The site on this target, a response regulatory domain-containing protein from Pseudomonas, mixes oily and charged chemistry. Helical leucines lie among aspartates and glutamates, beside a loop bearing lysine, proline and tryptophan. A binder must cover nonpolar surface without stripping water from polar groups that it cannot pair with.

The target sequence is: MPKTILIVEDDDLLRDLTAESLSSLYAVAMTCCANADEALHYLCNKEVPSLVMTDIHMPGSMDGLGLAHEIWRRWPTLPVILTSGDAVIDTGLLPARTAFLPKPWEISDLASLINKLVTLPPQVEA

The starting binder is a nanobody (VHH): AVQLQASGGGFVQPGGSLRLSCAASGFTISDYNMGWFRQAPGKEREFVSAILNLSGSTYYADSVKGRFTISRDNSKNTVYLQMNSLRAEDTATYYCAAIDLGIFGSDYRLASKYWGQGTQVTVSS

A model of the two together, with the target as the first chain:
Amino acid sequence: MPKTILIVEDDDLLRDLTAESLSSLYAVAMTCCANADEALHYLCNKEVPSLVMTDIHMPGSMDGLGLAHEIWRRWPTLPVILTSGDAVIDTGLLPARTAFLPKPWEISDLASLINKLVTLPPQVEA
Amino acid sequence: AVQLQASGGGFVQPGGSLRLSCAASGFTISDYNMGWFRQAPGKEREFVSAILNLSGSTYYADSVKGRFTISRDNSKNTVYLQMNSLRAEDTATYYCAAIDLGIFGSDYRLASKYWGQGTQVTVSS
């Protein structure tokens, strides 16, 4: 059963907004990292998440695409969602368990991609 | 009908203070992330401050950190922006909004849910 979603985003407001929004939809824990280097450290030393969502363009020694390449190599079954405000990347080059979500996006678009990549427990609604 | 009404603007000298209020009707602010935005003539609307629903965490644009404070009073269904040490660069129309992730997905300069009418802040013209 999935336990966590790893969110990798250098903007603290956007990172926290994303985590709160997903928490309203899924009964899973959110883990947040501010850059790809921190995320890779987490993946190497902690319980592997059910999904990684990462912005492509982030400061650090490695960007989000670099993180995705490490994930594909070391955790080939781990789903990845890549986000970017840049022009569309060639999705034909992406592995089957990786999706691209161009900015701007809505929570419904993000949820649709998540549901295609993993089965997560939904949050209970009143 | 859903409404957000920003008020409390005015003319102020550099170094002065103002407190903006944003009264909501038609929805409960404690159910939403709330934010303040501003727009100077000829410029894009820009993010000023946010307060998150669940955590209560506050966020500020770099240009206003240490000078502005966002808060809310759920009993009055109102969000506030305390603006201290005002500068000429703070001159703008200020808007409050309920923030939806869908508009903030790539650029949180744009609120997604509801906009109020703005209130003008002018710092020594």

Residues are numbered sequentially along each chain, not by an antibody scheme. All structures here are modeled, so read every effect on binding as a prediction.

At the start, the binder's CDR2 lies against target Asp12, Leu13, Asp16, Leu17 and Glu20. In CDR3, Leu101 reaches from that helix to target Trp105 and Ile107, while Tyr108 hydrogen-bonds to target Asp11. Each variant mutates the best binder so far, called the baseline, and is compared with it.

## Variant 1: Positions 55 and 106

After Ser55Asp and Ser106Thr, the binder is predicted to hold the target more loosely than the baseline does. Binder Ser55 hydrogen-bonds to target Glu20, whereas Ser106 has no steady partner. The variant cannot be placed reliably. Repulsion between the new aspartate and Glu20 is plausible, but neither mutation is tested alone, and both are dropped.

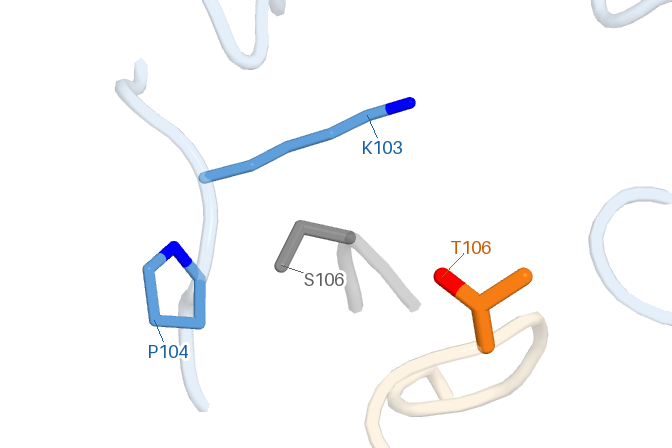
Ser106Thr is laid onto the baseline pose near target Lys103 and Pro104, with the old side chain gray, the new one orange and target residues blue. Here and below, any dashes link polar atoms that lie close in one sampled model; the text goes by what most predictions agree on, which may be fewer bonds.

## Variant 2: Positions 102 and 105

With Gly102Lys and Gly105Leu, the modeled interaction is reinforced. Both glycines only skim the target; now Leu105 rests against target Trp105, while Lys102 grazes target Ile107. The binder shifts, its Ser106 gaining a backbone hydrogen bond with Trp105 as CDR2 gives up some contact with target Asp16 and Glu20. Better engagement of the loop may outweigh that loss. Both mutations enter the baseline.

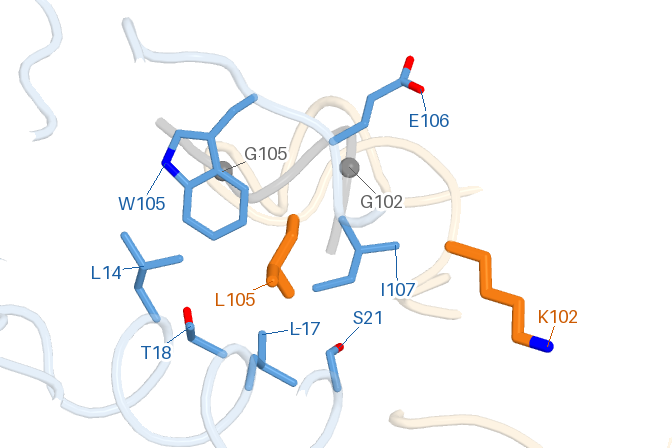
Gly102Lys and Gly105Leu are shown with target residues including Leu14, Trp105 and Ile107.

## Variant 3: Position 52

Modeling suggests that Leu52Tyr costs the binder much of its affinity. Leu52 sits against target Leu17, and the tyrosine version yields no trustworthy pose. A large, rigid ring may not fit between CDR2 and the helix. Leucine stays.

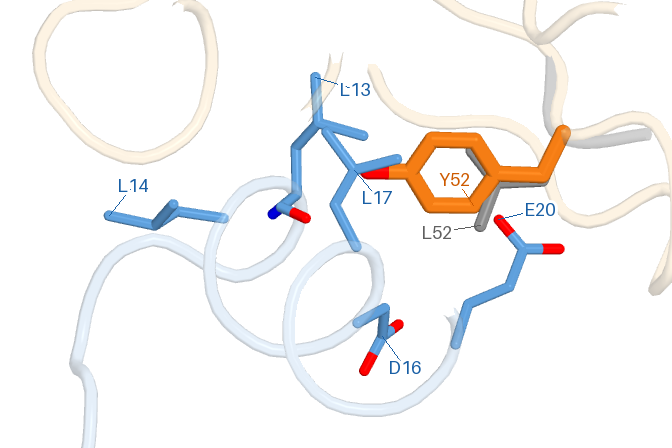
Leu52Tyr is overlaid on the baseline pose near target Leu13, Asp16, Leu17 and Glu20.

## Variant 4: Position 107

Predicted affinity after Asp107Leu stands below that of the baseline. Binder Asp107, in CDR3, only brushes target Pro104, and the variant's placement is uncertain, so the contacts do not explain the loss. Aspartate is retained.

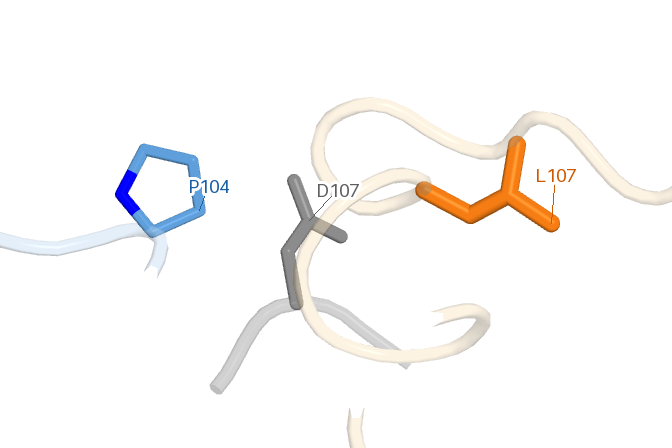
Asp107Leu is laid onto the baseline pose beside target Pro104.

## Variant 5: Positions 102 and 105

Next to the baseline, the variant with Lys102Ser and Leu105Ser is expected to bind worse. Binder residue 105 moves from target Trp105 to Pro104, while residue 102 remains peripheral. The backbone bond to Trp105 passes from binder Ser106 to Phe104, and binder Asn33 and Ala50 lose their packing against the helix. Either mutation could be responsible, and the pair is set aside.

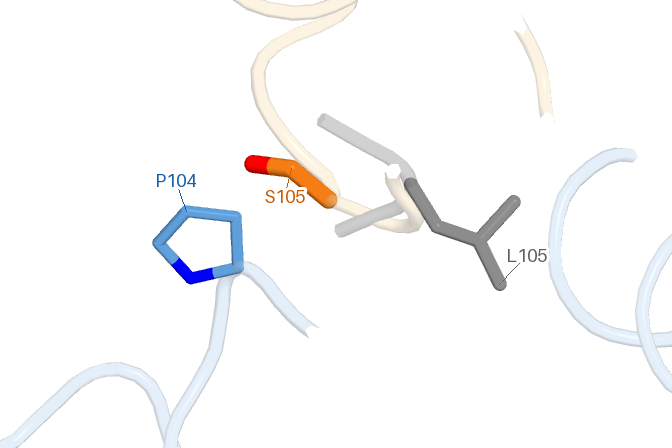
Leu105Ser appears beside target Pro104, with the old binder laid onto the new pose.

## Variant 6: Position 101

After Leu101Tyr, the modeled binder holds on about as tightly as the baseline does. In the current pose, Leu101 only grazes target Leu17, Glu20, Ser21 and Ile107. Tyrosine makes a backbone hydrogen bond to Ser21, but its ring apparently adds little. The baseline is unchanged.

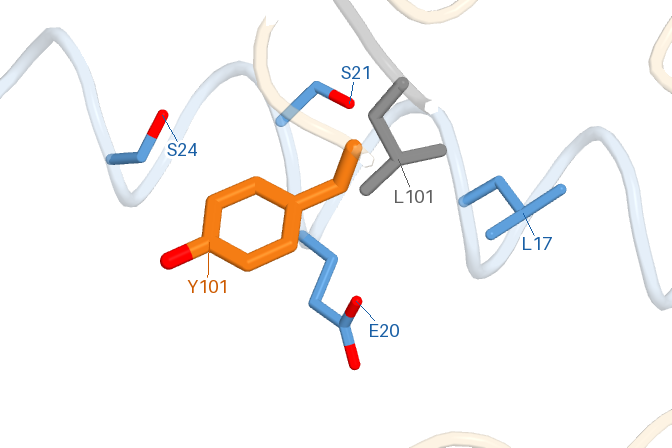
Leu101Tyr is shown with target Leu17, Glu20, Ser21 and Ser24.

## Variant 7: Position 101

Leu101Pro is predicted to reinforce the interaction. In place of leucine's glancing contacts, proline both nestles against target Ser21 and makes a backbone hydrogen bond to it. Binder Leu52 also regains target Asp16 and Glu20. Tyrosine forms such a bond without benefit, so the gain more likely reflects proline's compact fit, or the way its ring restricts the CDR3 backbone. Pro101 is carried forward.

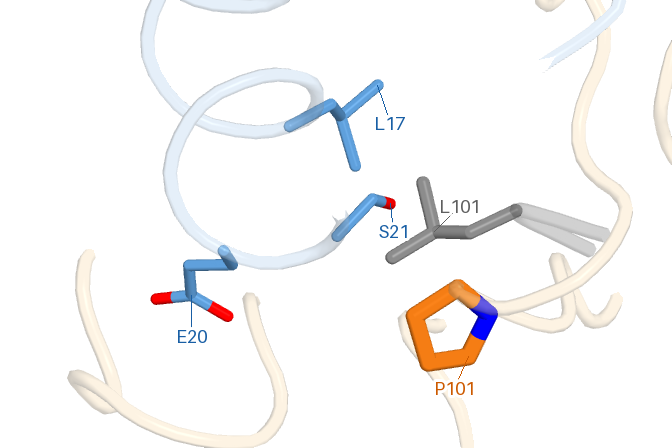
Leu101Pro is shown with target Leu17, Glu20 and Ser21.

## Variant 8: Positions 52 and 103

Modeling suggests that, with Leu52Gly and Ile103Arg, the binder loses a great deal of affinity. Leu52 covers target Asp16, Leu17 and Glu20, whereas glycine scarcely reaches Glu20, and binder Leu54 loses its packing there too. Residue 103 skims target Ile107 before and after. The missing leucine side chain is the likelier cause, though it is not isolated. Neither mutation is kept.

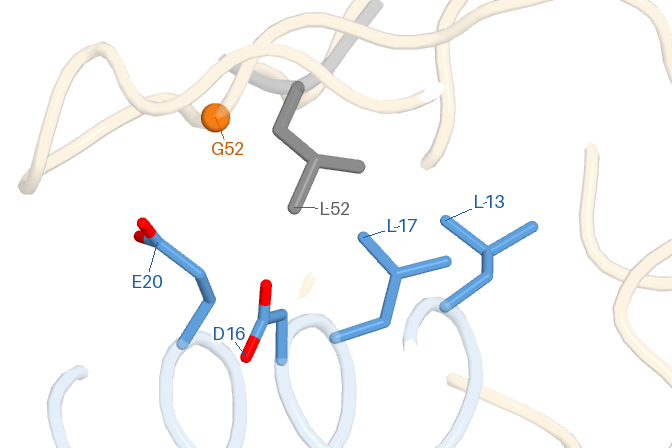
Leu52Gly is shown with target Leu13, Asp16, Leu17 and Glu20.

## Variant 9: Position 105

Computed affinity after Leu105Ser stands above that of the baseline. Leucine lies against target Trp105 and Glu106; serine settles on Pro104 instead. Binder Phe104 gains a backbone bond with target Trp105, and binder Ser106 a hydrogen bond to target Lys103, at the price of some helix packing. The smaller residue may let CDR3 lie closer along the loop, and Ser105 joins the baseline.

The same mutation accompanies a predicted loss in variant 5, where the binder has Leu101 and Ser102. Its value may depend on its neighbors, or Lys102Ser may mask it there.

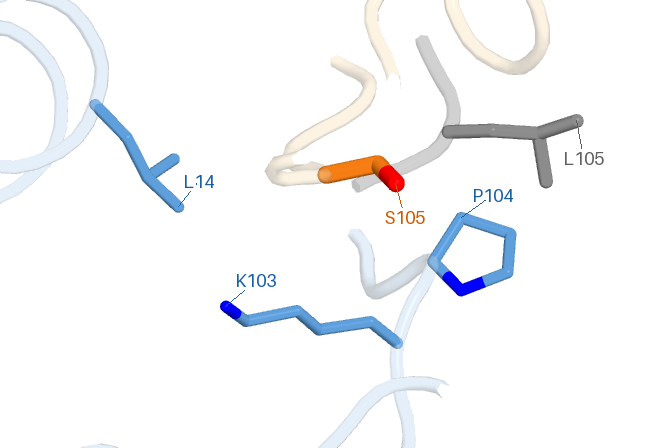
Leu105Ser appears with target Leu14, Lys103 and Pro104, with the old binder laid onto the new pose.

## Variant 10: Positions 104 and 108

Compared with the baseline, the variant with Phe104Met and Tyr108Pro is predicted to bind far worse. Phe104 spans target Leu14, Leu17, Ser21, Trp105, Glu106 and Ile107; methionine keeps only the leucines and tryptophan. Tyr108 hydrogen-bonds to target Asp11 and the Leu14 backbone, whereas proline merely brushes target Leu13. Both losses could contribute, and the pair is discarded.

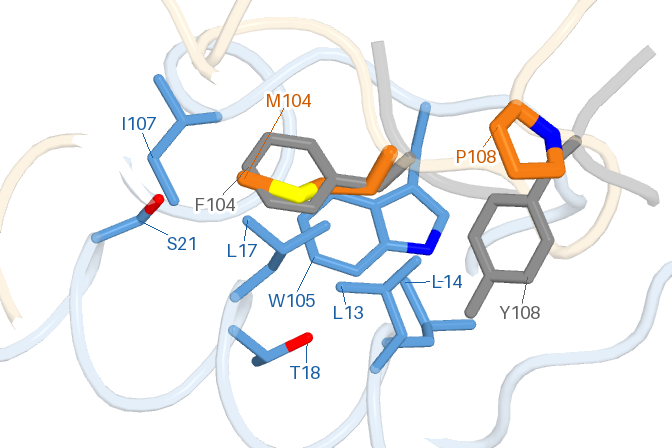
Phe104Met and Tyr108Pro are shown with target residues including Leu13, Leu14, Leu17 and Trp105.

## Variant 11: Position 104

After Phe104Met alone, the binder is expected to hold on far more loosely than the baseline does. Methionine preserves the backbone bond to target Trp105 and still meets the nonpolar residues, but loses target Ser21 and Glu106. Being hydrophobic seems insufficient here: a flat, rigid ring probably fills the space between helix and loop better than a flexible chain. Phe104 stays.

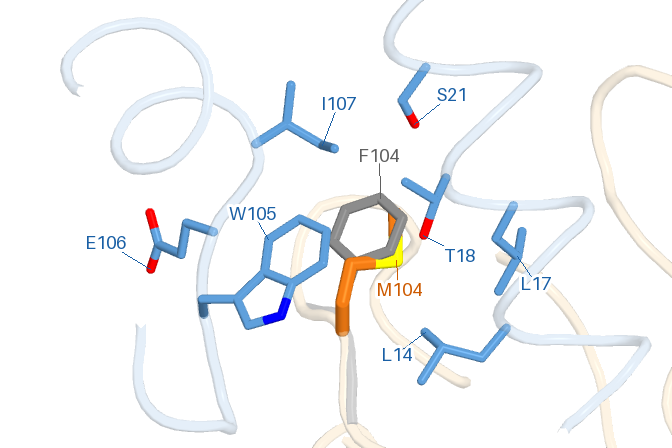
Phe104Met is shown with target residues including Leu14, Leu17, Ser21, Trp105 and Ile107.

## Variant 12: Position 106

Ser106Lys undermines the modeled interaction. Serine hydrogen-bonds to target Lys103. The new lysine forms salt bridges with target Glu9, Asp10 and Asp55 and bonds to the backbone of target His57, but brings its positive charge close to Lys103. That repulsion, along with the cost of pulling charges out of water, may outweigh the attractive pairs. Serine is retained.

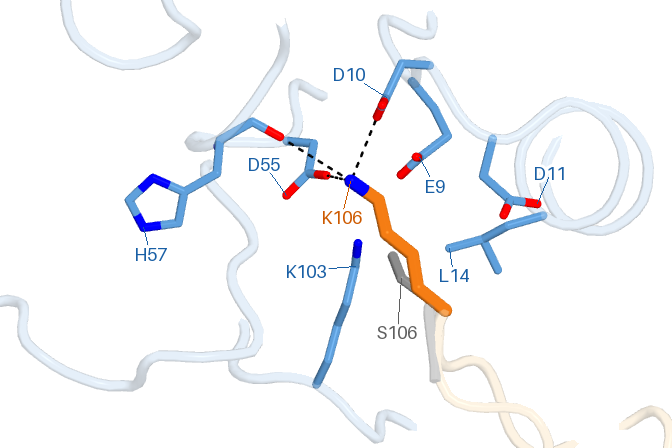
Ser106Lys is shown with target residues including Glu9, Asp10, Asp55 and Lys103.

## Variant 13: Positions 102 and 104

Modeling suggests a large loss of affinity upon Lys102Gly and Phe104Leu. Glycine replaces lysine's faint contacts with a backbone bond to target Ile107. Leucine, like methionine, keeps the bond to target Trp105 but loses Ser21 and Glu106. That resemblance points to the missing ring, although glycine may contribute. Both are dropped.

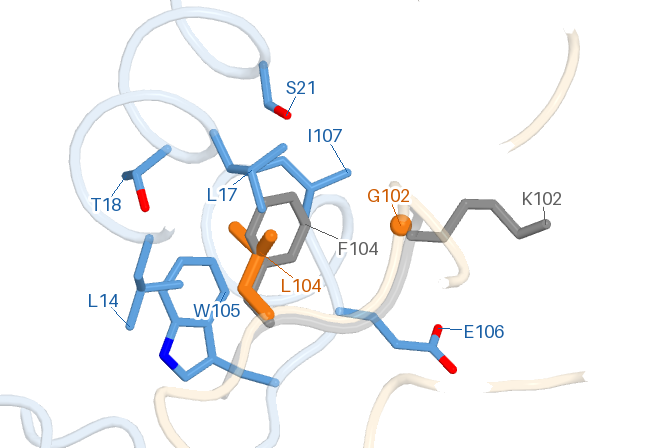
Lys102Gly and Phe104Leu are shown with target residues including Leu17, Trp105 and Ile107.

## Variant 14: Positions 59 and 108

Predicted affinity after Tyr59His and Tyr108Phe is about level with the baseline. In CDR2, histidine reproduces tyrosine's packing against target Asp12, Leu13 and Asp16, and its hydrogen bond to Asp16. Phe108 loses the bonds to target Asp11 and Leu14, and lies against Leu13 and Leu17. The pose shifts, with binder Asn33 gaining helix contact and Phe104 losing its backbone bond. These exchanges seem to cancel, and the baseline stands.

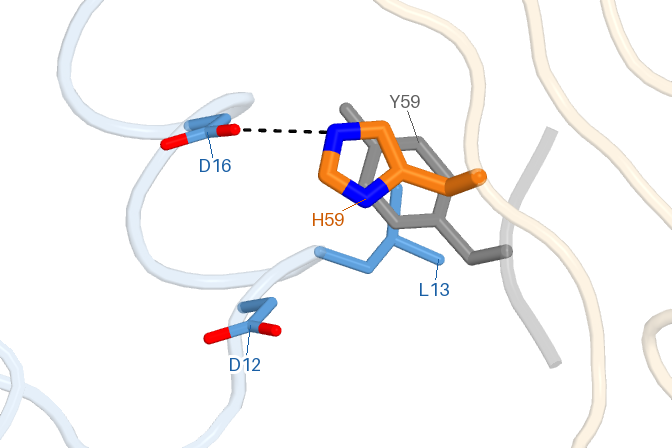
Tyr59His is shown with target Asp12, Leu13 and Asp16.

## Variant 15: Positions 103 and 104

Next to the baseline, the variant with Ile103Thr and Phe104Gln is computed to bind worse. Residue 103 stays marginal. Glutamine retains packing only against target Leu17 and Trp105, but hydrogen-bonds to target Thr18 and pairs backbones with Ile107. Those bonds may explain why the loss is milder than with methionine, though the second mutation and rearrangements elsewhere cloud the comparison. Neither is kept.

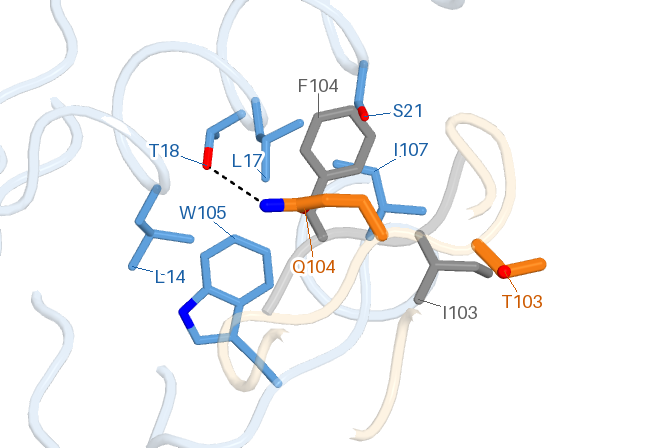
Ile103Thr and Phe104Gln appear near target Leu17, Thr18, Trp105 and Ile107, with the old binder laid onto the new pose.

## Variant 16: Positions 104 and 105

After Phe104Ser and Ser105Gly, the binder's predicted hold is far looser than the baseline's. Phe104 bridges the target's helix and loop, and Ser105 rests on target Pro104; no dependable pose emerges for their replacements. Serine presumably cannot fill the ring's space, and glycine may loosen CDR3. The baseline remains.

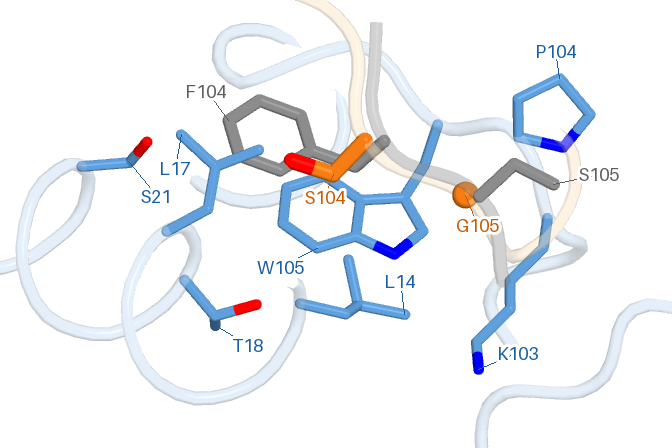
Phe104Ser and Ser105Gly are shown with target residues including Leu14, Leu17, Pro104 and Trp105.

## Variant 17: Positions 33 and 102

With Asn33Val and Lys102Asn, the computed interaction is reinforced. In CDR1, valine presses against target Leu17, which asparagine only grazes, matching one nonpolar group with another. Asn102 turns lysine's light touch into packing and a backbone bond with target Ile107. Binder Phe104 also trades target Ser21 for Thr18. Either mutation could supply the gain, and both are carried forward.

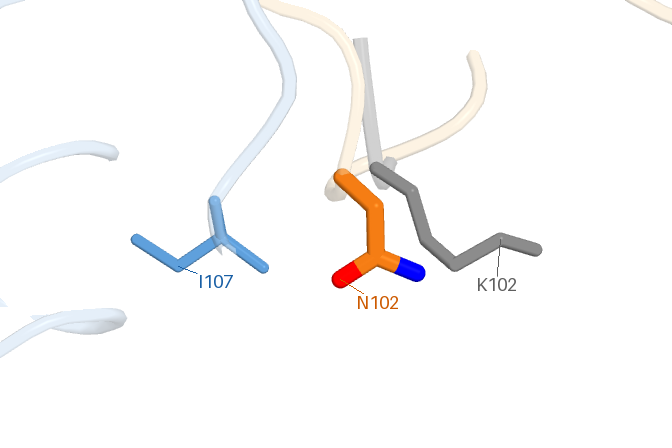
Lys102Asn is shown beside target Ile107.

## Variant 18: Positions 33 and 103

Modeling suggests that the binder loses affinity upon Val33Ile and Ile103Gln. Residue 33 still meets target Leu17, and residue 103 still skims the target loop. The losses appear elsewhere: binder Phe47 leaves target Leu13, and binder Asn102 releases target Ile107. Extra bulk at 33 or an altered CDR3 shape might unseat them. Neither mutation is adopted.

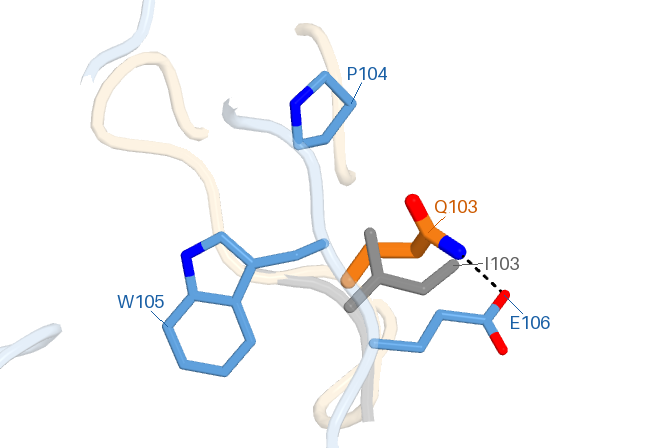
Ile103Gln is shown with target Pro104, Trp105 and Glu106.

## The resulting design

The best design overall is variant 17: AVQLQASGGGFVQPGGSLRLSCAASGFTISDYVMGWFRQAPGKEREFVSAILNLSGSTYYADSVKGRFTISRDNSKNTVYLQMNSLRAEDTATYYCAAIDPNIFSSDYRLASKYWGQGTQVTVSS

It differs from the start by Asn33Val, Leu101Pro, Gly102Asn and Gly105Ser. It is predicted to bind far better than the start, with a confidently modeled interface.

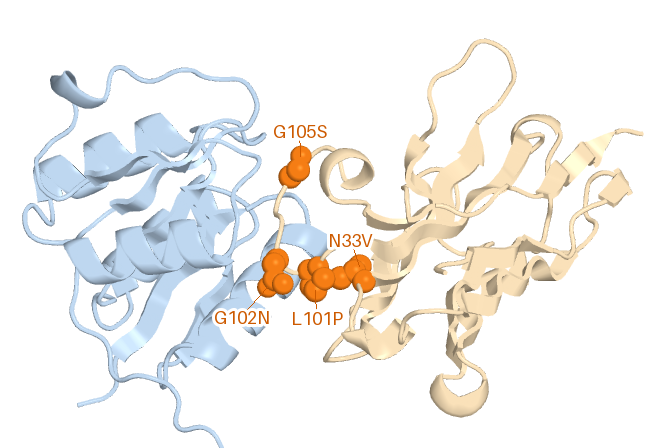
The final complex shows the target in pale blue and the binder in pale orange, with side chains that differ from the start as orange spheres.

## What this target wants

The predictions favor phenylalanine at binder position 104, seated among target Leu14, Leu17, Thr18, Trp105 and Ile107; every variant that replaces it fares worse. Around it, they favor backbone pairing from binder 102 and 104 to target Ile107 and Trp105, with proline at 101, asparagine at 102, and small serines at 105 and 106 meeting target Pro104 and Lys103.

Along the helix, the favored binder covers target Leu13 and Leu17 with nonpolar Val33, Phe47 and Leu52. It meets the acids with neutral hydrogen-bond donors: Ser55 for target Glu20, Tyr59 for target Asp16 and Tyr108 for target Asp11. Histidine at 59 with phenylalanine at 108 is also tolerated.

The models argue against tyrosine at binder 52, leucine at 107, and lysine at 106 despite its salt bridges. Glycine at 52, aspartate at 55 and proline at 108 also look best avoided, though that evidence comes only from paired mutations.